# Side-chain chemistry at an antibody interface with a C-X-C motif chemokine

A protein surface that mixes charged and nonpolar groups poses a double problem: a binder must cover the greasy parts while compensating any charge it removes from water. The target here, a C-X-C motif chemokine from Pecora, presents such a surface to an antibody Fv. All structures and effects on binding are computed rather than measured, and may be mistaken.

Target sequence: MATESSQMFLLLAVLVLGIFADPSESQELRCQCIQTQSDFISPKFIAKVQIIPEGAHCNRKEIIVTLKDGQLICLDPEAEWVMNIIKKIV

Starting antibody: VH: QVQLVQSGAEVKKPGSSVKVSCKASGGSSSNYLISWVRQAPGQGLEYLGEVLPISGSTNYNKKFKGRVTITADKSTSTAYMELSSLRSEDTAVYYCARGPLRIPDDGEDKMYWGQGTMVTVSS VL: DVVMTQSPLSLPVTLGQPASISCRSSQSDENGLLILMFNWFQQRPGQSPRRLIYKASNRDSGVPDRFSGSGSGTDFTLKISRVEAEDVGVYYCMQDLDYPDTFGQGTKLEIK

Numbering runs sequentially along each chain and follows no antibody scheme. Antibody residues are labelled heavy or light, and all others belong to the target. Each mutant is compared with the parent sequence, the best design up to that point.

## The light-chain loops and the heavy-chain rim

The mutant light N31D + light I35L ranks about level with the parent sequence. In CDR-L1, light Asp31 keeps the asparagine's packing and backbone hydrogen bond with target Asn84, and adds a salt bridge to Lys87. Light residue 35 has no stable partner in either form. Heavy Arg102 also gains contacts with Gln37 and Ile41, but these additions bring no net benefit, and neither edit is kept.

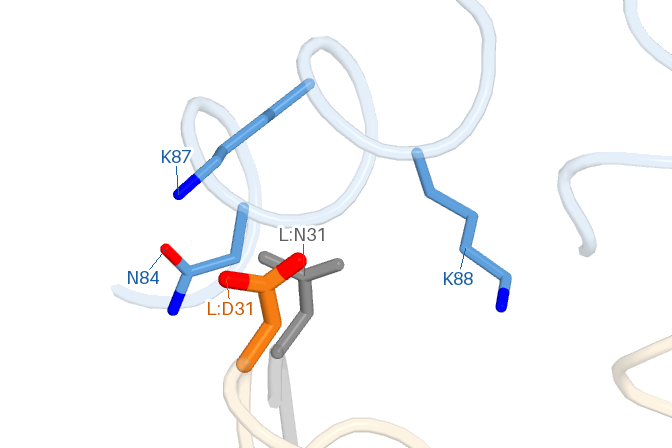
Light N31D beside target Asn84, Lys87 and Lys88, with the old side chain gray, the new one orange and target residues blue. Here and below, any dashes link polar atoms that lie close in one sampled model; the text counts only contacts that most of the models share.

Predicted affinity is lower for light D96F + light D101Q. In the parent sequence, light Asp101 forms a salt bridge with Lys44, which light Asp96 grazes. The mutant cannot be placed reliably on the target. Removing negative charge around the lysine is a plausible cause, although the two CDR-L3 edits cannot be separated.

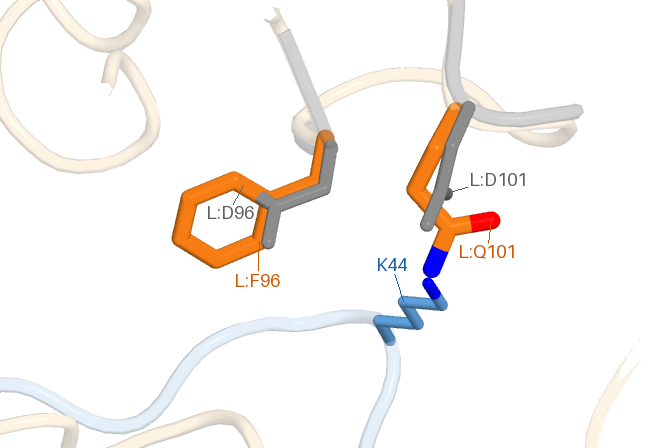
Light D101Q + light D96F near target Lys44, with the mutant superimposed on the parent sequence's pose.

Heavy N31Y leaves the ranking essentially unchanged. The asparagine only brushes Asp69 and Gln71, whereas the larger tyrosine rests against Asp69. Heavy Ile54 and heavy Leu101 lose their contacts with that same aspartate, so the edit may simply exchange one source of packing for another.

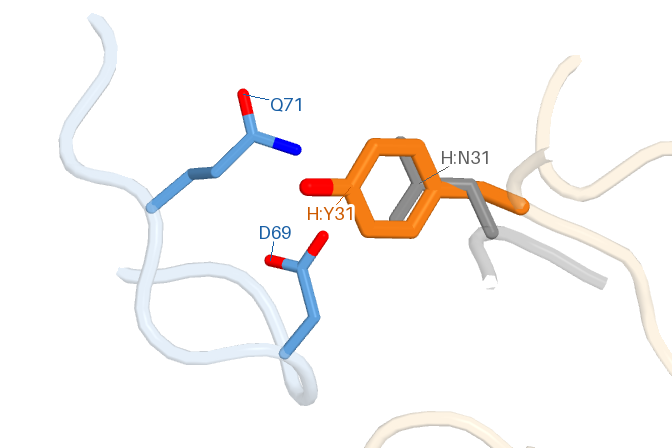
Heavy N31Y with target Asp69 and Gln71.

With heavy I103V + light N31D, predicted affinity stays about the same. The shorter heavy Val103 still lies against Phe40, and their backbones share a hydrogen bond, suggesting that the isoleucine's extra carbon is dispensable. Light Asp31 retains the Asn84 contacts without a bridge to Lys87, and heavy Leu101 leaves Asp69.

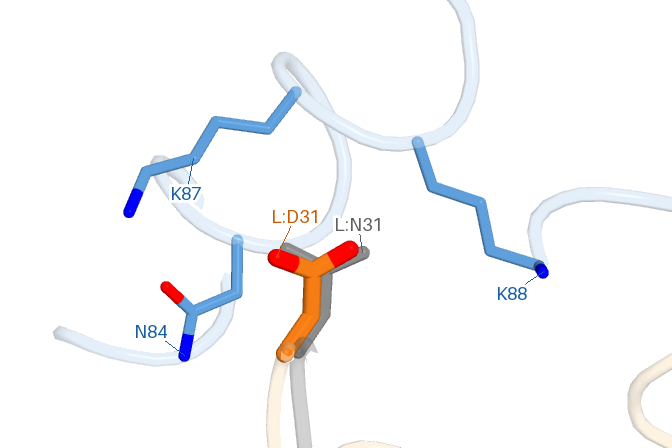
The light N31D edit of this pair, with target Asn84, Lys87 and Lys88.

Light N31D alone ranks neither higher nor lower. The Asn84 contacts persist and the Lys87 salt bridge forms, while heavy Leu101 again loses Asp69. An ion pair near solvent often gains little more than it costs in lost hydration, which may apply here. The starting antibody remains the parent sequence.

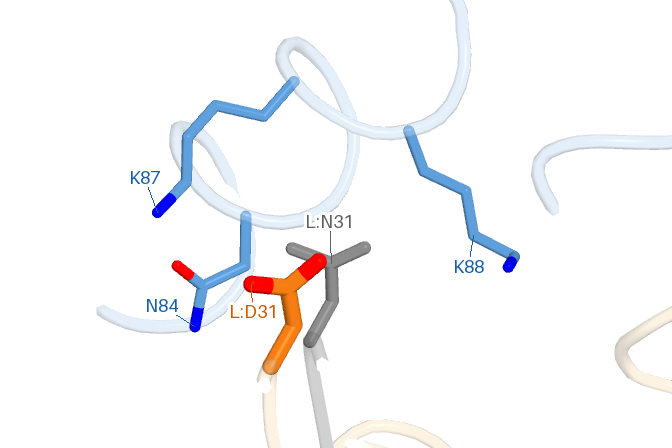
Light N31D as a single edit, near target Asn84, Lys87 and Lys88.

The combination heavy S57T + light L97F ranks worse. Beforehand, heavy Ser57 just reaches Lys68 and light Leu97 lies along Lys88; afterwards, the modelled binding mode is uncertain. Both edits add bulk, so crowding is possible, but the contacts do not establish a cause.

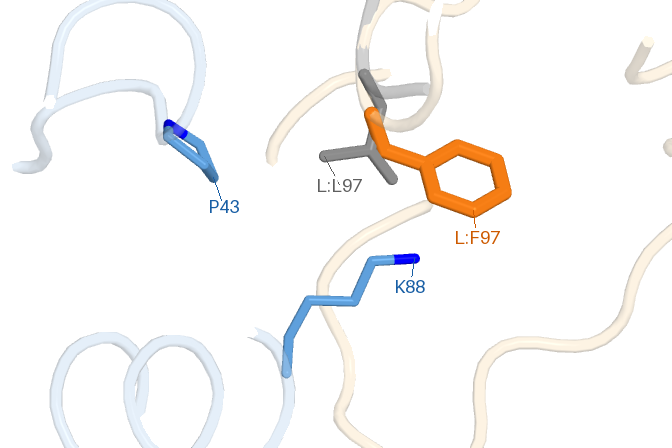
Light L97F beside target Pro43 and Lys88.

## The heavy-chain loops and the target's loop and strand surface

Heavy R102F + light Y99L ranks far higher and becomes the parent sequence. In CDR-H3, heavy Arg102 donates a hydrogen bond to Gln71, whereas the phenylalanine settles among Gln37, Asp39, Ile41 and Ile73. An aromatic ring probably suits these isoleucines better than a charged group that is costly to bury. Light Leu99 meets Lys44, where the tyrosine has no lasting contact, so either edit or both may supply the gain.

The surrounding heavy chain also adjusts. Heavy Leu101 trades Asp69 for Ile41, heavy Glu50 reaches Phe45 and heavy Ser55 meets Asp69, while heavy Leu52 and heavy Ile54 give up Lys68 and Asp69, respectively.

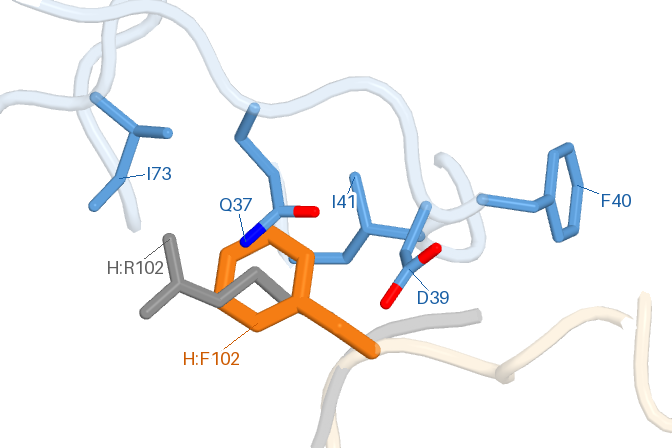
Heavy R102F among target Gln37, Asp39, Phe40, Ile41 and Ile73, with the earlier antibody superimposed on the new pose.

Against this parent sequence, heavy N31F + heavy L52D ranks lower. Heavy Phe31 only skims Gln71, as the asparagine does, and heavy Asp52 loses the leucine's marginal contact with Asp69. A carboxylate near that target aspartate may be repelled, though such small contact changes leave the cause open.

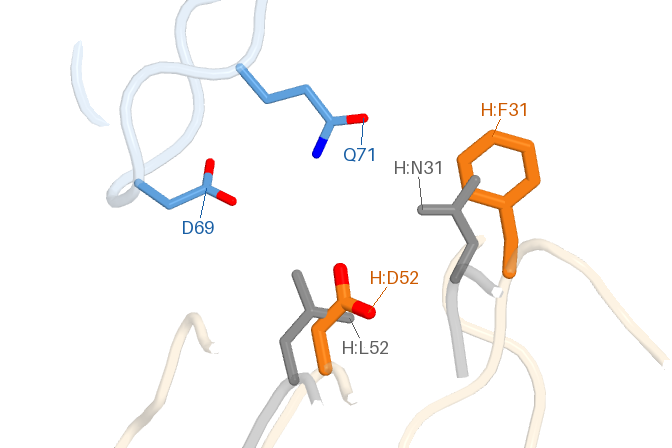
Heavy L52D + heavy N31F with target Asp69 and Gln71.

## The light chain along the target helix

Light N31D, made on the current parent sequence, has no appreciable effect on predicted affinity. Both residues make the backbone hydrogen bond to Asn84 and lean on Lys87 and Lys88. A bond made through the backbone should depend little on whether the side chain ends in an amide or an acid.

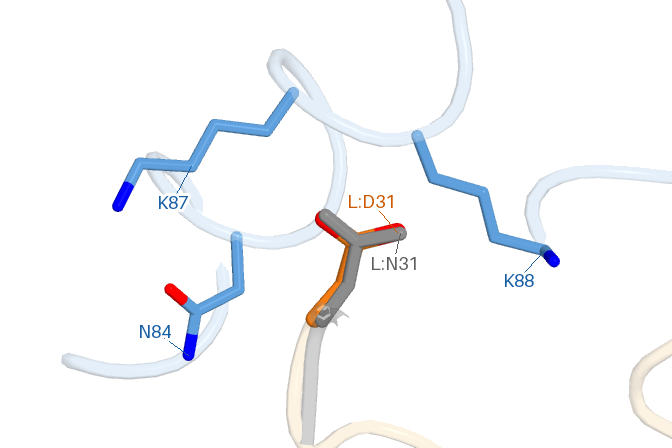
Light N31D in the updated background, facing target Asn84, Lys87 and Lys88.

Predicted affinity is far lower with light D98Y. The original aspartate forms a salt bridge with Lys88, and the mutant has no dependable modelled pose. This single edit shows that the position is sensitive, probably because a bulky neutral ring cannot replace the lysine's charge partner.

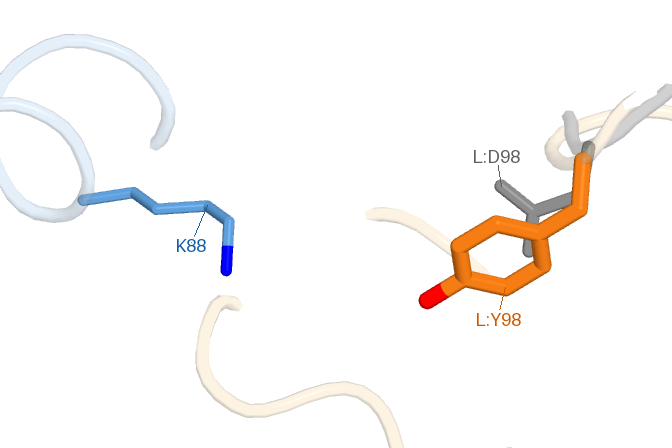
Light D98Y opposite target Lys88.

Light N31D + light D98E ranks alongside the parent sequence and is not carried forward. Light Glu98 preserves the Lys88 salt bridge, while light Asp31 keeps its contacts with Asn84 and Lys88 but loses Lys87. Set beside the tyrosine result, this suggests that charge matters more than exact length at light position 98.

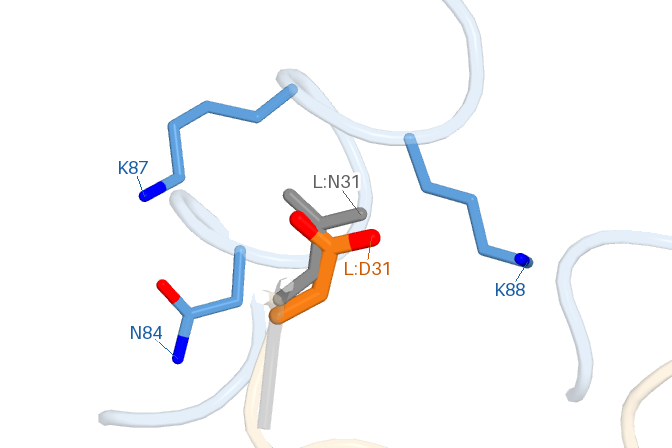
Light N31D, from the mutant that also carries light D98E, with target Asn84, Lys87 and Lys88.

The single edit light L97Q ranks better and joins the parent sequence. The leucine touches Pro43 and Lys88, and the glutamine retains only Lys88, so the contacts do not explain the gain. A polar amide may be more comfortable than a hydrocarbon branch beside a charged, partly hydrated residue.

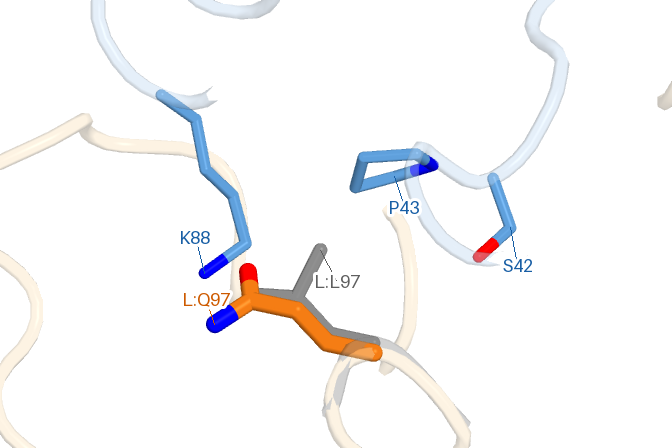
Light L97Q near target Ser42, Pro43 and Lys88.

## The surface around target Phe40 and Phe45

Heavy P104R + light L36S ranks far worse. Light Leu36 covers Phe40 and Trp81, whereas the small serine holds neither, and light Gln97 also loses Lys88. Heavy residue 104 stays at the fringe of Asp39, and heavy Ile103 gains packing against Phe40. Uncovering the aromatic residues is the likeliest explanation, although replacing proline could also loosen CDR-H3.

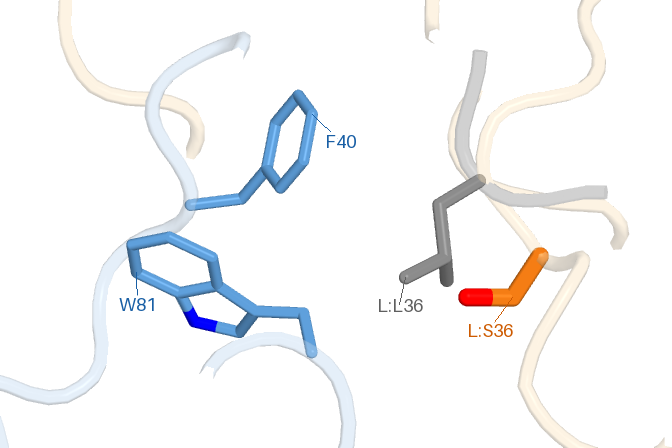
Light L36S beside target Phe40 and Trp81.

For heavy F102S, predicted affinity is much lower. The phenylalanine fits against Gln37, Ile41 and Ile73, and with serine no trustworthy pose emerges. The edit stands alone, so it supports the inference that this patch needs a large nonpolar side chain.

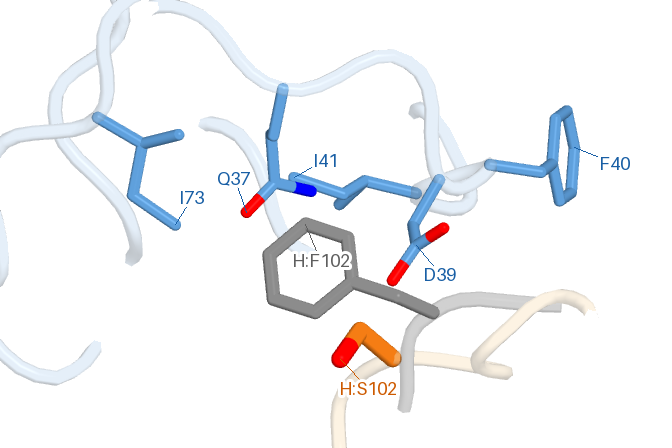
Heavy F102S among target Gln37, Asp39, Phe40, Ile41 and Ile73.

The mutant heavy L33V + light M37A ranks higher, and both edits are kept. Heavy Val33 maintains the contact with Phe45, while light Ala37 retains Phe40 but gives up Ser42. Nearby, heavy Leu52 now reaches Phe45 and light Gln97 reaches Pro43. Smaller side chains may let their neighbours seat more closely, though neither edit can be credited separately.

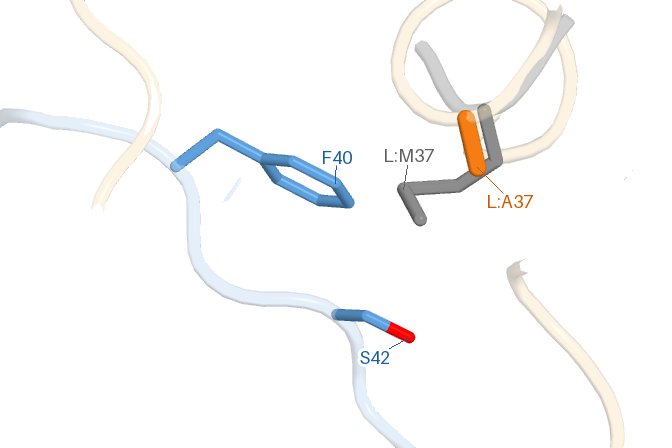
Light M37A with target Phe40 and Ser42.

Heavy S57R + light D101Y ranks far lower. In the parent sequence, heavy Ser57 sits against Asp69 and light Asp101 pairs with Lys44; the mutant's placement is unresolved. Arginine might complement Asp69 in charge yet be too large, and tyrosine removes a charge partner of Lys44. Both mutants that replace light Asp101 fare worse, but each carries another edit.

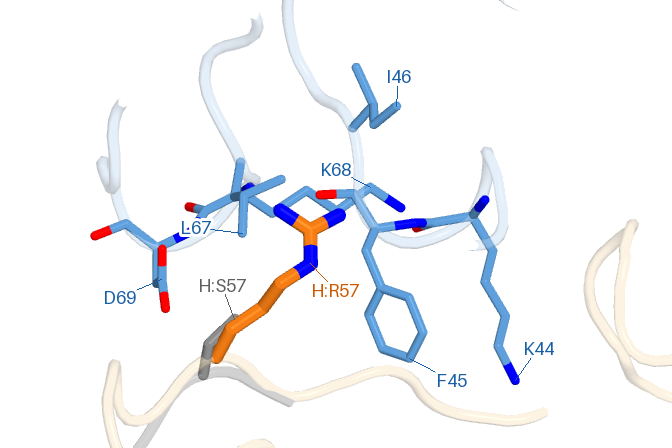
Heavy S57R near target Lys44, Phe45, Ile46, Leu67, Lys68 and Asp69, with the mutant overlaid on the parent sequence's pose.

## The interface as a whole

The best design of the series carries heavy L33V + heavy R102F + light M37A + light L97Q + light Y99L. It ranks far higher than the starting antibody, and its interface is predicted with confidence.

Final sequence: VH: QVQLVQSGAEVKKPGSSVKVSCKASGGSSSNYVISWVRQAPGQGLEYLGEVLPISGSTNYNKKFKGRVTITADKSTSTAYMELSSLRSEDTAVYYCARGPLFIPDDGEDKMYWGQGTMVTVSS VL: DVVMTQSPLSLPVTLGQPASISCRSSQSDENGLLILAFNWFQQRPGQSPRRLIYKASNRDSGVPDRFSGSGSGTDFTLKISRVEAEDVGVYYCMQDQDLPDTFGQGTKLEIK

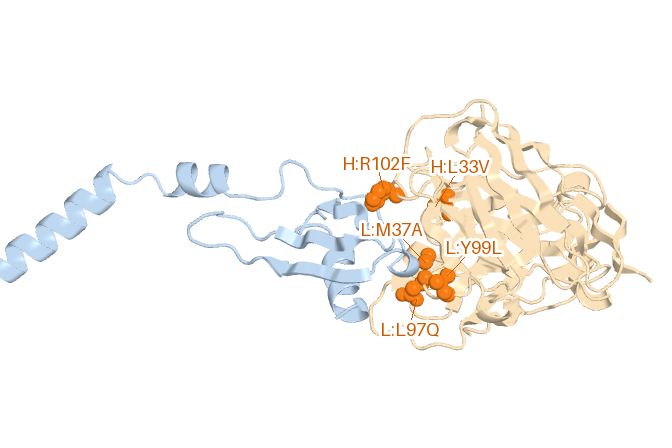
The whole final complex, with the target pale blue, the antibody pale orange and side chains that differ from the start as orange spheres.

The predictions favor nonpolar cover for the target's hydrophobic residues: phenylalanine at heavy position 102 against Ile41 and Ile73, and leucine at light position 36 across Phe40 and Trp81. Heavy Val33, heavy Leu52 and heavy Leu101 surround Phe45, and light Leu33 lies against Ile85. Compact side chains are preferred at heavy 33 and light 37, at least in combination.

They also favor acidic partners for particular lysines: aspartate or glutamate at light 98 for Lys88, with glutamine next door at light 97, and heavy Glu50 and light Asp101 for Lys44, flanked by light Leu99. An extra salt bridge to Lys87 offers no evident predicted gain. The changes to avoid are shrinking heavy Phe102 or, probably, light Leu36 to serine, and replacing the salt-bridging acids of CDR-L3 with neutral residues. On the weaker evidence of paired edits, added bulk at heavy 57 or light 97 and an acid at heavy 52 are also disfavored.